User: Which surface of the target does this minibinder cover? The target is a DUF2158 domain-containing protein from Mesorhizobium.

Target sequence: MNAQAFSPYISQPFTYPPTEEVTDGIFDVGDIVVLVSGGPPLTVLSVCECGSVEVAWFDGSSLSIQTLPEEALIHAEPD

Starting binder, 77 residues: SNEEEEVEKLAEELVEYLEENIDEFVKMGEQELNQKLLNNTVLFLKEKGIKDRDFIIKVFEVFAERFKAKVEEKKAS

Expert: It covers a face of β-strands and adjoining loops, where the target's Ile32, Thr43, Leu45 and Phe58 offer packing surface and its Asp28, Glu54 and Asp79 offer negative charge. The binder lays helices 3 and 4 across this face. All structures and binding changes here are computed predictions, unconfirmed by measurement. Residues are the binder's unless I assign them to the target.

User: Does Q35E/L43T/K46Y leave binding unchanged?

Expert: No, predicted binding goes down. In the starting helix 3, Gln35 hydrogen-bonds to target Thr43, Leu43 rests on target Gly30, and Lys46 pairs with target Asp28. Tyrosine cannot form that salt bridge, which may contribute, but the mutant cannot be placed reliably, so its contacts are unknown.

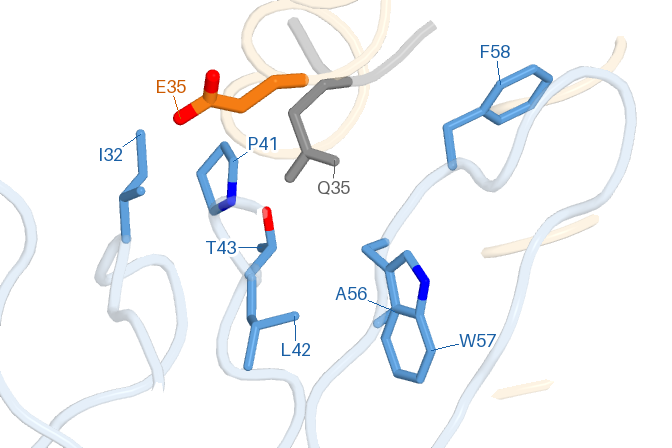
Q35E is shown with the old side chain gray, the new one orange, and target residues, including Thr43 and Phe58, blue. Here and below, any dashes link polar atoms that lie close in one sampled model; a bond that most other predictions lack is treated as absent in the text.

User: If E32R/K36R were adopted, would it be worth keeping?

Expert: Not especially; predicted binding barely changes. Position 36 gives up its salt bridge to target Asp79, while Arg32 forms one where Glu32 had no lasting contact. Asn39 also comes off target Ile32. The charge pair seems simply to relocate along helix 3.

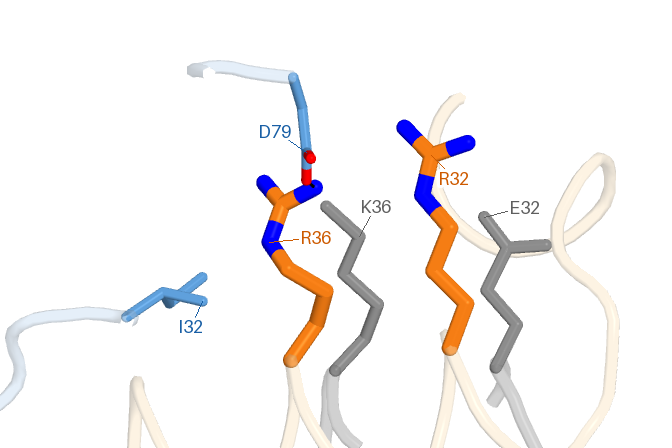
E32R and K36R appear with target Ile32 and Asp79.

User: Does N34W/L43S/R53T improve complementarity at the interface?

Expert: No, modelled binding is about the same. Trp34 lies against target Phe58 and Ser61 but lacks asparagine's hydrogen bond to target Gly60, and Ser43 lets go of target Gly30. In helix 4, Thr53 still meets target Leu45 and trades arginine's salt bridge with target Glu54 for a hydrogen bond. Gains and losses may cancel.

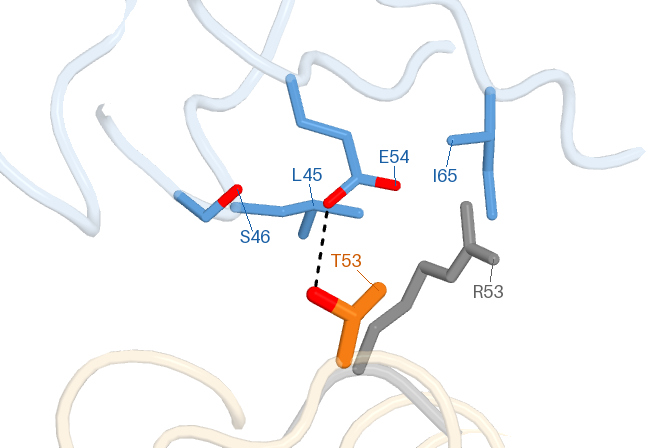
R53T is drawn with target Leu45, Glu54 and Ile65.

User: Consider V42A/K51I. Does it raise, lower or preserve binding?

Expert: It raises predicted binding, and this mutant becomes the best design so far. Val42 pressed against target Thr43, which the smaller Ala42 only grazes. In the loop, Ile51 reaches target Val29, whereas Lys51 had no stable partner. Gln35 also gains a hydrogen bond to the backbone of target Ala56. Either the new nonpolar contact or reduced bulk under helix 3 could be responsible.

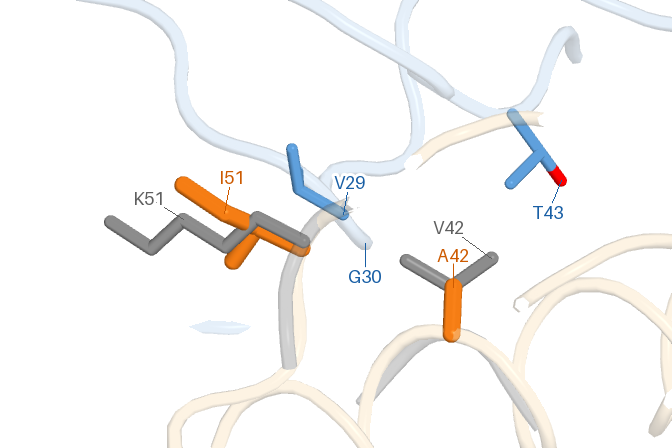
V42A and K51I appear with target Val29, Gly30 and Thr43, the old binder overlaid on the new pose.

User: Building on that, is the Q31F/K36I/F44D mutant a stronger binder?

Expert: No, it is predicted to be far weaker, with no dependable bound arrangement. Of these helix 3 residues, only Gln31 holds the target in the best design so far, through a hydrogen bond to the backbone of target Phe58. A phenylalanine side chain cannot make that bond, though the other mutations may share the blame.

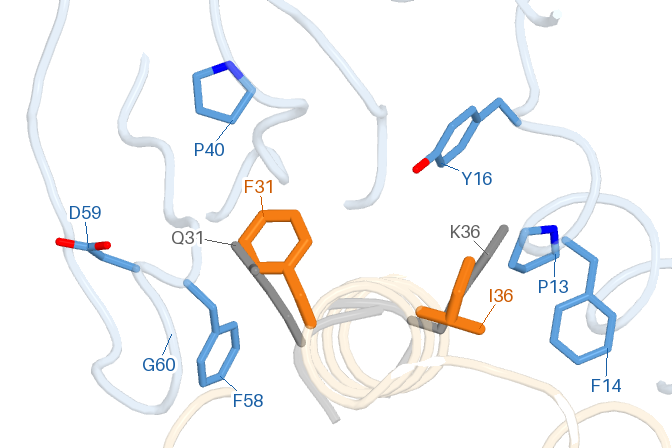
Q31F and K36I are shown with target residues including Phe14, Phe58 and Gly60.

User: How does Y17E/N21P alter the interaction?

Expert: It leaves the computed interaction essentially unaltered. Position 17 in helix 1 and position 21 in a loop make no persistent contact with the target before or after, which fits the result.

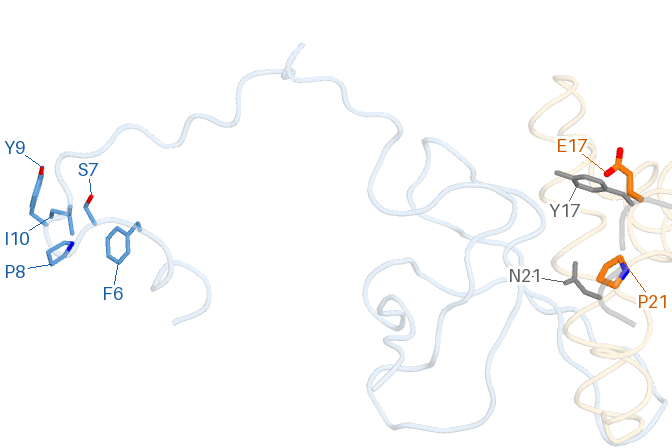
Y17E and N21P are drawn with the target stretch from Phe6 to Ile10.

User: Does Y17Q/Q31I/L43A leave binding unchanged?

Expert: No, binding is predicted to fall. Ile31 leans on target Gly60 but loses the hydrogen bond to target Phe58, Ala43 hardly reaches target Gly30, and position 17 stays out of contact. Gln35 and Asn39 also switch partners, with Gln35 leaving target Thr43 and Ala56 for target Pro41. The rearranged hydrogen bonds along helix 3 may fit less well.

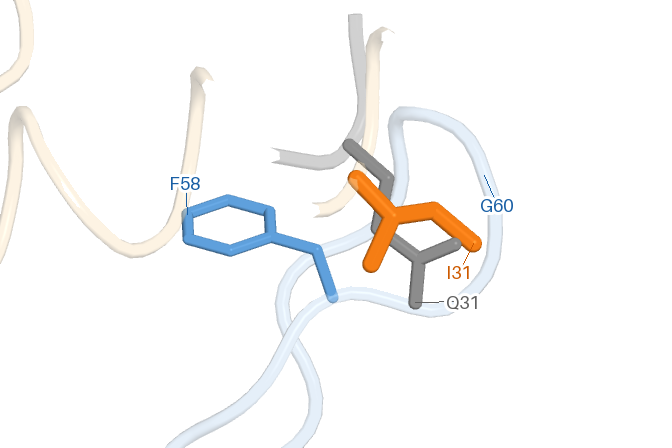
Q31I appears with target Phe58 and Gly60.

User: Would F25Y be worth keeping for binding purposes?

Expert: Not especially; modelled binding hardly moves. The mutation adds a hydroxyl to a ring in helix 2, and neither version of the ring engages the target steadily.

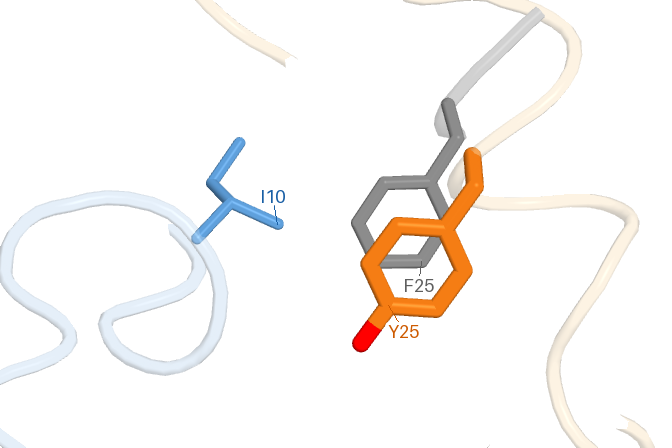
F25Y is shown with target Ile10.

User: Does F25D improve complementarity with the target?

Expert: No, predicted binding stays about level. Replacing the ring with a small acid shifts the binder's placement, but Asp25, like Phe25, finds no lasting partner on the target.

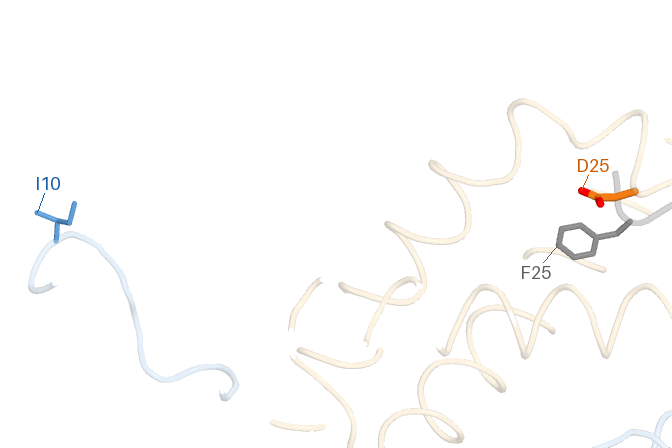
F25D is shown with target Ile10.

User: Consider E47D/I56V. Does it raise, lower or preserve binding?

Expert: It lowers predicted binding. Each side chain loses a carbon. Position 47 in helix 3 is out of contact either way, while Val56 in helix 4 loses isoleucine's light touch on target Val29 and Leu45. Gln35 drops its hydrogen bond to target Ala56, although Asn39 gains one to target Thr43. Even marginal packing may help seat the helices, but neither mutation is tested alone.

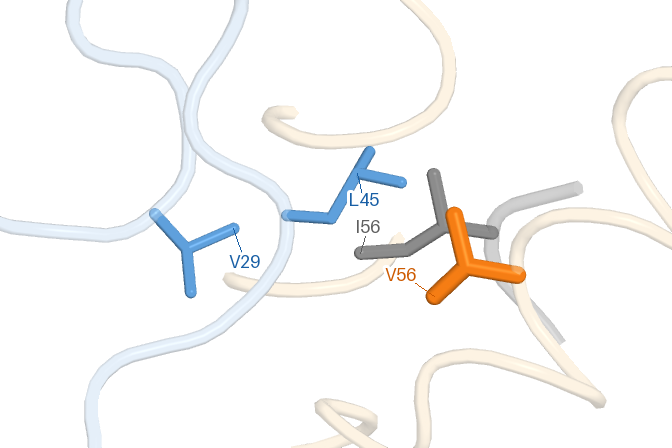
I56V is drawn with target Val29 and Leu45.

User: Is the L38Q/F60Y mutant a stronger binder?

Expert: No, it is expected to be much weaker. Leu38 in helix 3 nestles against target Thr43, Leu45 and Phe58, and Phe60 in helix 4 meets that same ring. Both replacements hydrogen-bond to target Thr43, the binder shifts, and Gln31 and Gln35 lose hydrogen bonds. Burying polar groups in this greasy patch probably costs more than their new bonds return.

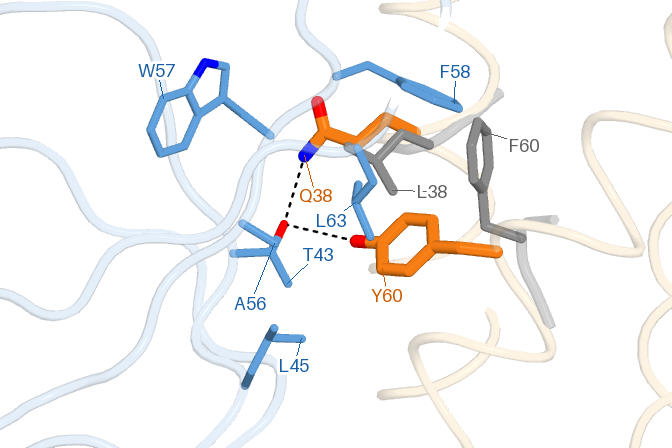
L38Q and F60Y appear with target Thr43, Phe58 and Leu63, the old binder overlaid on the new pose.

User: State how N34L alters the interaction.

Expert: The predicted interaction is enhanced, so N34L joins V42A/K51I in the best design so far. Asn34 in helix 3 contacted target Phe58; leucine keeps that contact and extends to target Ser61. Gln31 also gains a hydrogen bond to the backbone of target Gly60. This mutation earns the credit alone, plausibly because a medium-sized nonpolar side chain suits the aromatic ring better than an amide does.

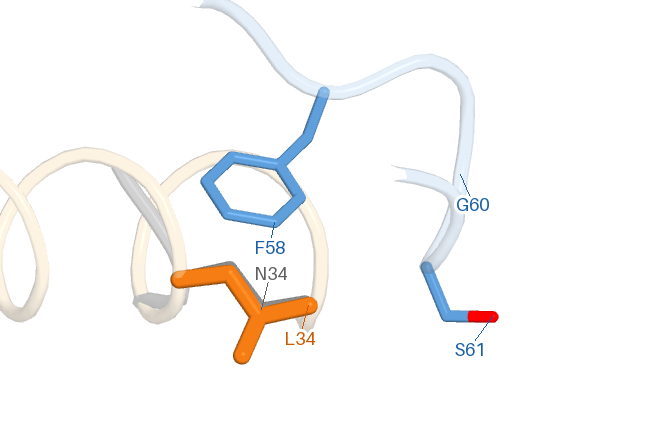
N34L is shown with target Phe58, Gly60 and Ser61.

User: Does adding N2M/K74R/S77Q leave binding unchanged?

Expert: No, computed binding goes up, and all three mutations carry forward. They lie near the binder's ends, with no sustained target contact before or after, and Gln31 loses its hydrogen bond to target Phe58. The contacts do not explain this gain.

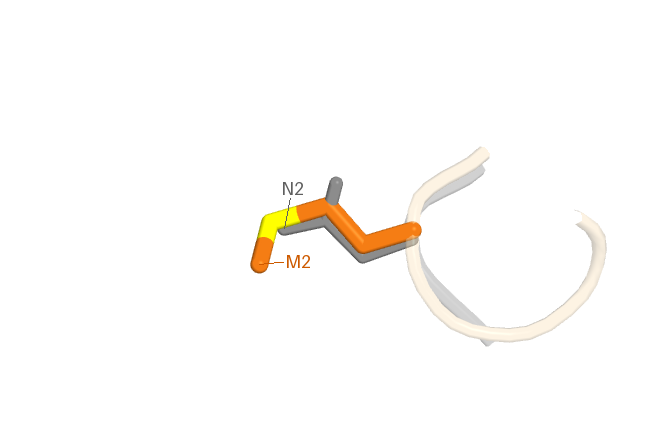
N2M is shown with no target residue near enough to draw.

User: If E12Q/K36R/F60A were adopted, would it be worth keeping?

Expert: No, predicted binding declines sharply. Ala60 cannot reach target Phe58, and position 36 exchanges its salt bridge with target Asp79 for contact with target Pro8. Position 12 remains off the interface. The binder moves, and Gln31 loses its hold on target Phe58 and Gly60. Since an earlier mutant tolerates K36R, the missing Phe60 ring is the likelier cause.

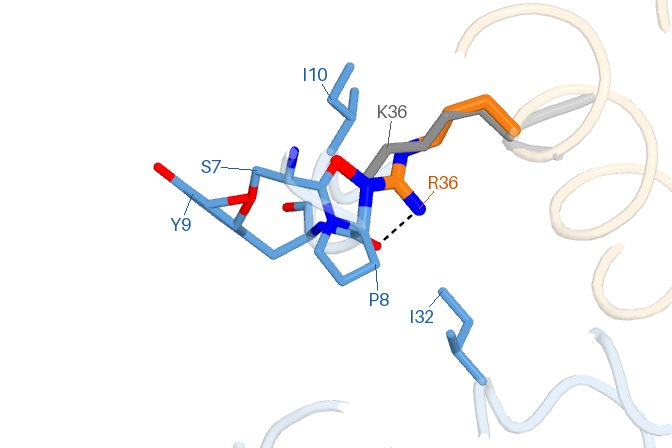
K36R appears with target Pro8, Tyr9 and Ile32, the old binder overlaid on the new pose.

User: Does R53M/I56L/F60Y improve complementarity at the interface?

Expert: No, modelled binding worsens greatly. These helix 4 residues all make contact, Met53 and Leu56 with target Leu45 and Tyr60 with target Phe58. However, the salt bridge to target Glu54 is gone, the binder repositions, and Gln31 again loses its grip. An earlier mutant with Thr53 manages without that bridge, so suspicion leans toward the tyrosine hydroxyl or the altered side-chain shapes.

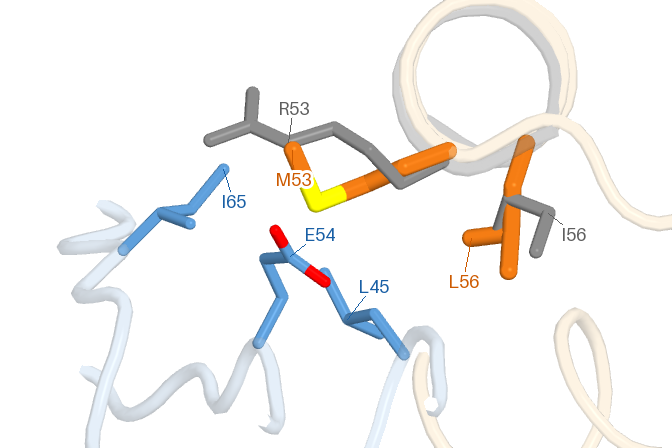
R53M and I56L appear with target Leu45, Glu54 and Ile65, the old binder overlaid on the new pose.

User: Consider L43V/K46A. Does it raise, lower or preserve binding?

Expert: It lowers computed binding. Val43 still sits on target Gly30, as leucine did. Lys46, however, supplied a salt bridge to target Asp28, plus packing and a backbone hydrogen bond at target Val29, which alanine merely brushes. Losing lysine's reach and charge is the more probable cause.

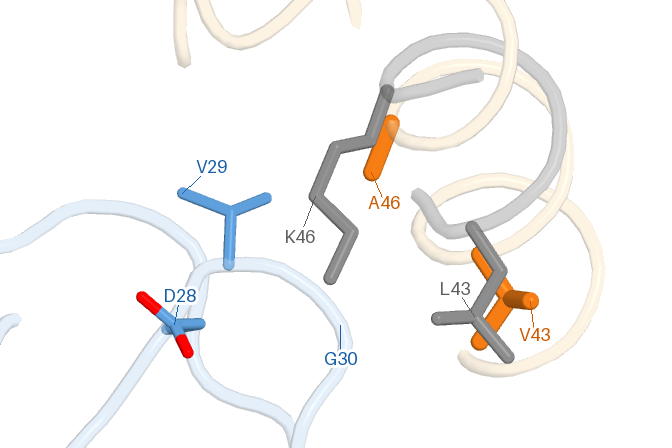
L43V and K46A are drawn with target Asp28, Val29 and Gly30.

User: Is the L38S/N39S/F60H mutant a stronger binder?

Expert: No, it is predicted to be far weaker, and no trustworthy complex emerges. The mutations replace Leu38 and Phe60, which cover target Phe58, along with Asn39, which hydrogen-bonds to the backbone of target Gly30 and touches target Ile32. Smaller polar side chains presumably leave this nonpolar surface poorly covered.

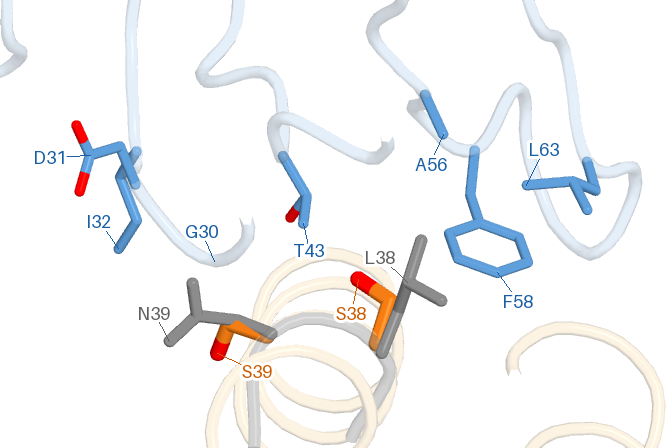
L38S and N39S appear with target Gly30, Ile32, Thr43 and Phe58, the mutant overlaid on the earlier design's pose.

User: How does Q31K/L34E alter the interaction?

Expert: The predicted interaction is greatly diminished. Lys31 only skims target Phe58 and lacks glutamine's hydrogen bond to target Gly60. Glu34 still meets target Phe58 but loses target Ser61, and Gln35 stops packing against target Trp57 and Phe58. Charged groups are costly to strip of water, which may make them poor neighbours for this ring.

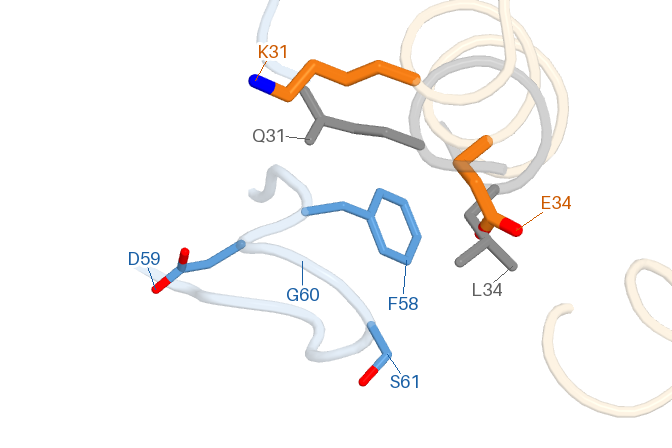
Q31K and L34E are shown with the target stretch from Phe58 to Ser61.

User: Does Q31L/Q35M/F60W leave binding unchanged?

Expert: No, predicted binding drops steeply, and the mutant's placement is too uncertain to assign contacts. Leucine and methionine cannot reproduce the hydrogen bonds from Gln31 to target Gly60 and from Gln35 to target Thr43, Ala56 and Phe58. Tryptophan may also be too bulky where Phe60 meets target Phe58.

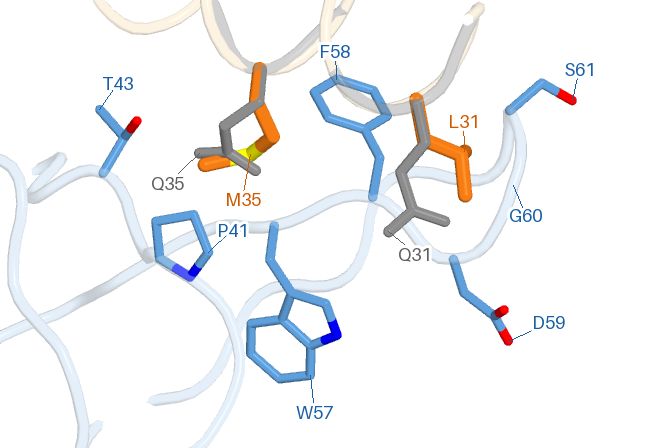
Q31L and Q35M appear with target Thr43, Trp57, Phe58 and Gly60, the mutant overlaid on the earlier design's pose.

User: Which design is best overall, and what does this target want from a binder?

Expert: The best carries N2M/N34L/V42A/K51I/K74R/S77Q. It is predicted to bind far better than the start, with a confidently modelled interface.

Final sequence: SMEEEEVEKLAEELVEYLEENIDEFVKMGEQELLQKLLNNTALFLKEKGIIDRDFIIKVFEVFAERFKAKVEERKAQ

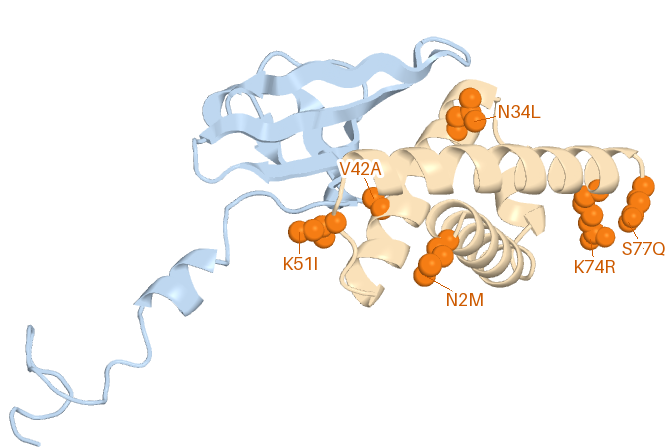
The final complex shows the target in pale blue and the binder in pale orange, with side chains that differ from the start as orange spheres.

The predictions favor nonpolar cover for target Phe58, supplied by Leu34, Leu38 and Phe60. Around it they favor amides that hydrogen-bond to the target's backbone, at Gln31, Gln35 and Asn39, and a long, positive side chain, Lys46, facing target Asp28. Arg53 and Ile57 cover target Leu45. The salt bridges from Lys36 and Arg53 and the packing of Leu43 appear more negotiable. Ala42 and Ile51 are favored as a pair, although neither is among the final design's steady contacts.

The predictions disfavor mutants that put polar groups at 38, charges at 31 and 34, or hydrophobic residues in place of the interface glutamines. Every mutant that replaces Phe60, even with another aromatic, is predicted to bind far worse. These warnings all come from combined mutations, so the share of each position remains an inference.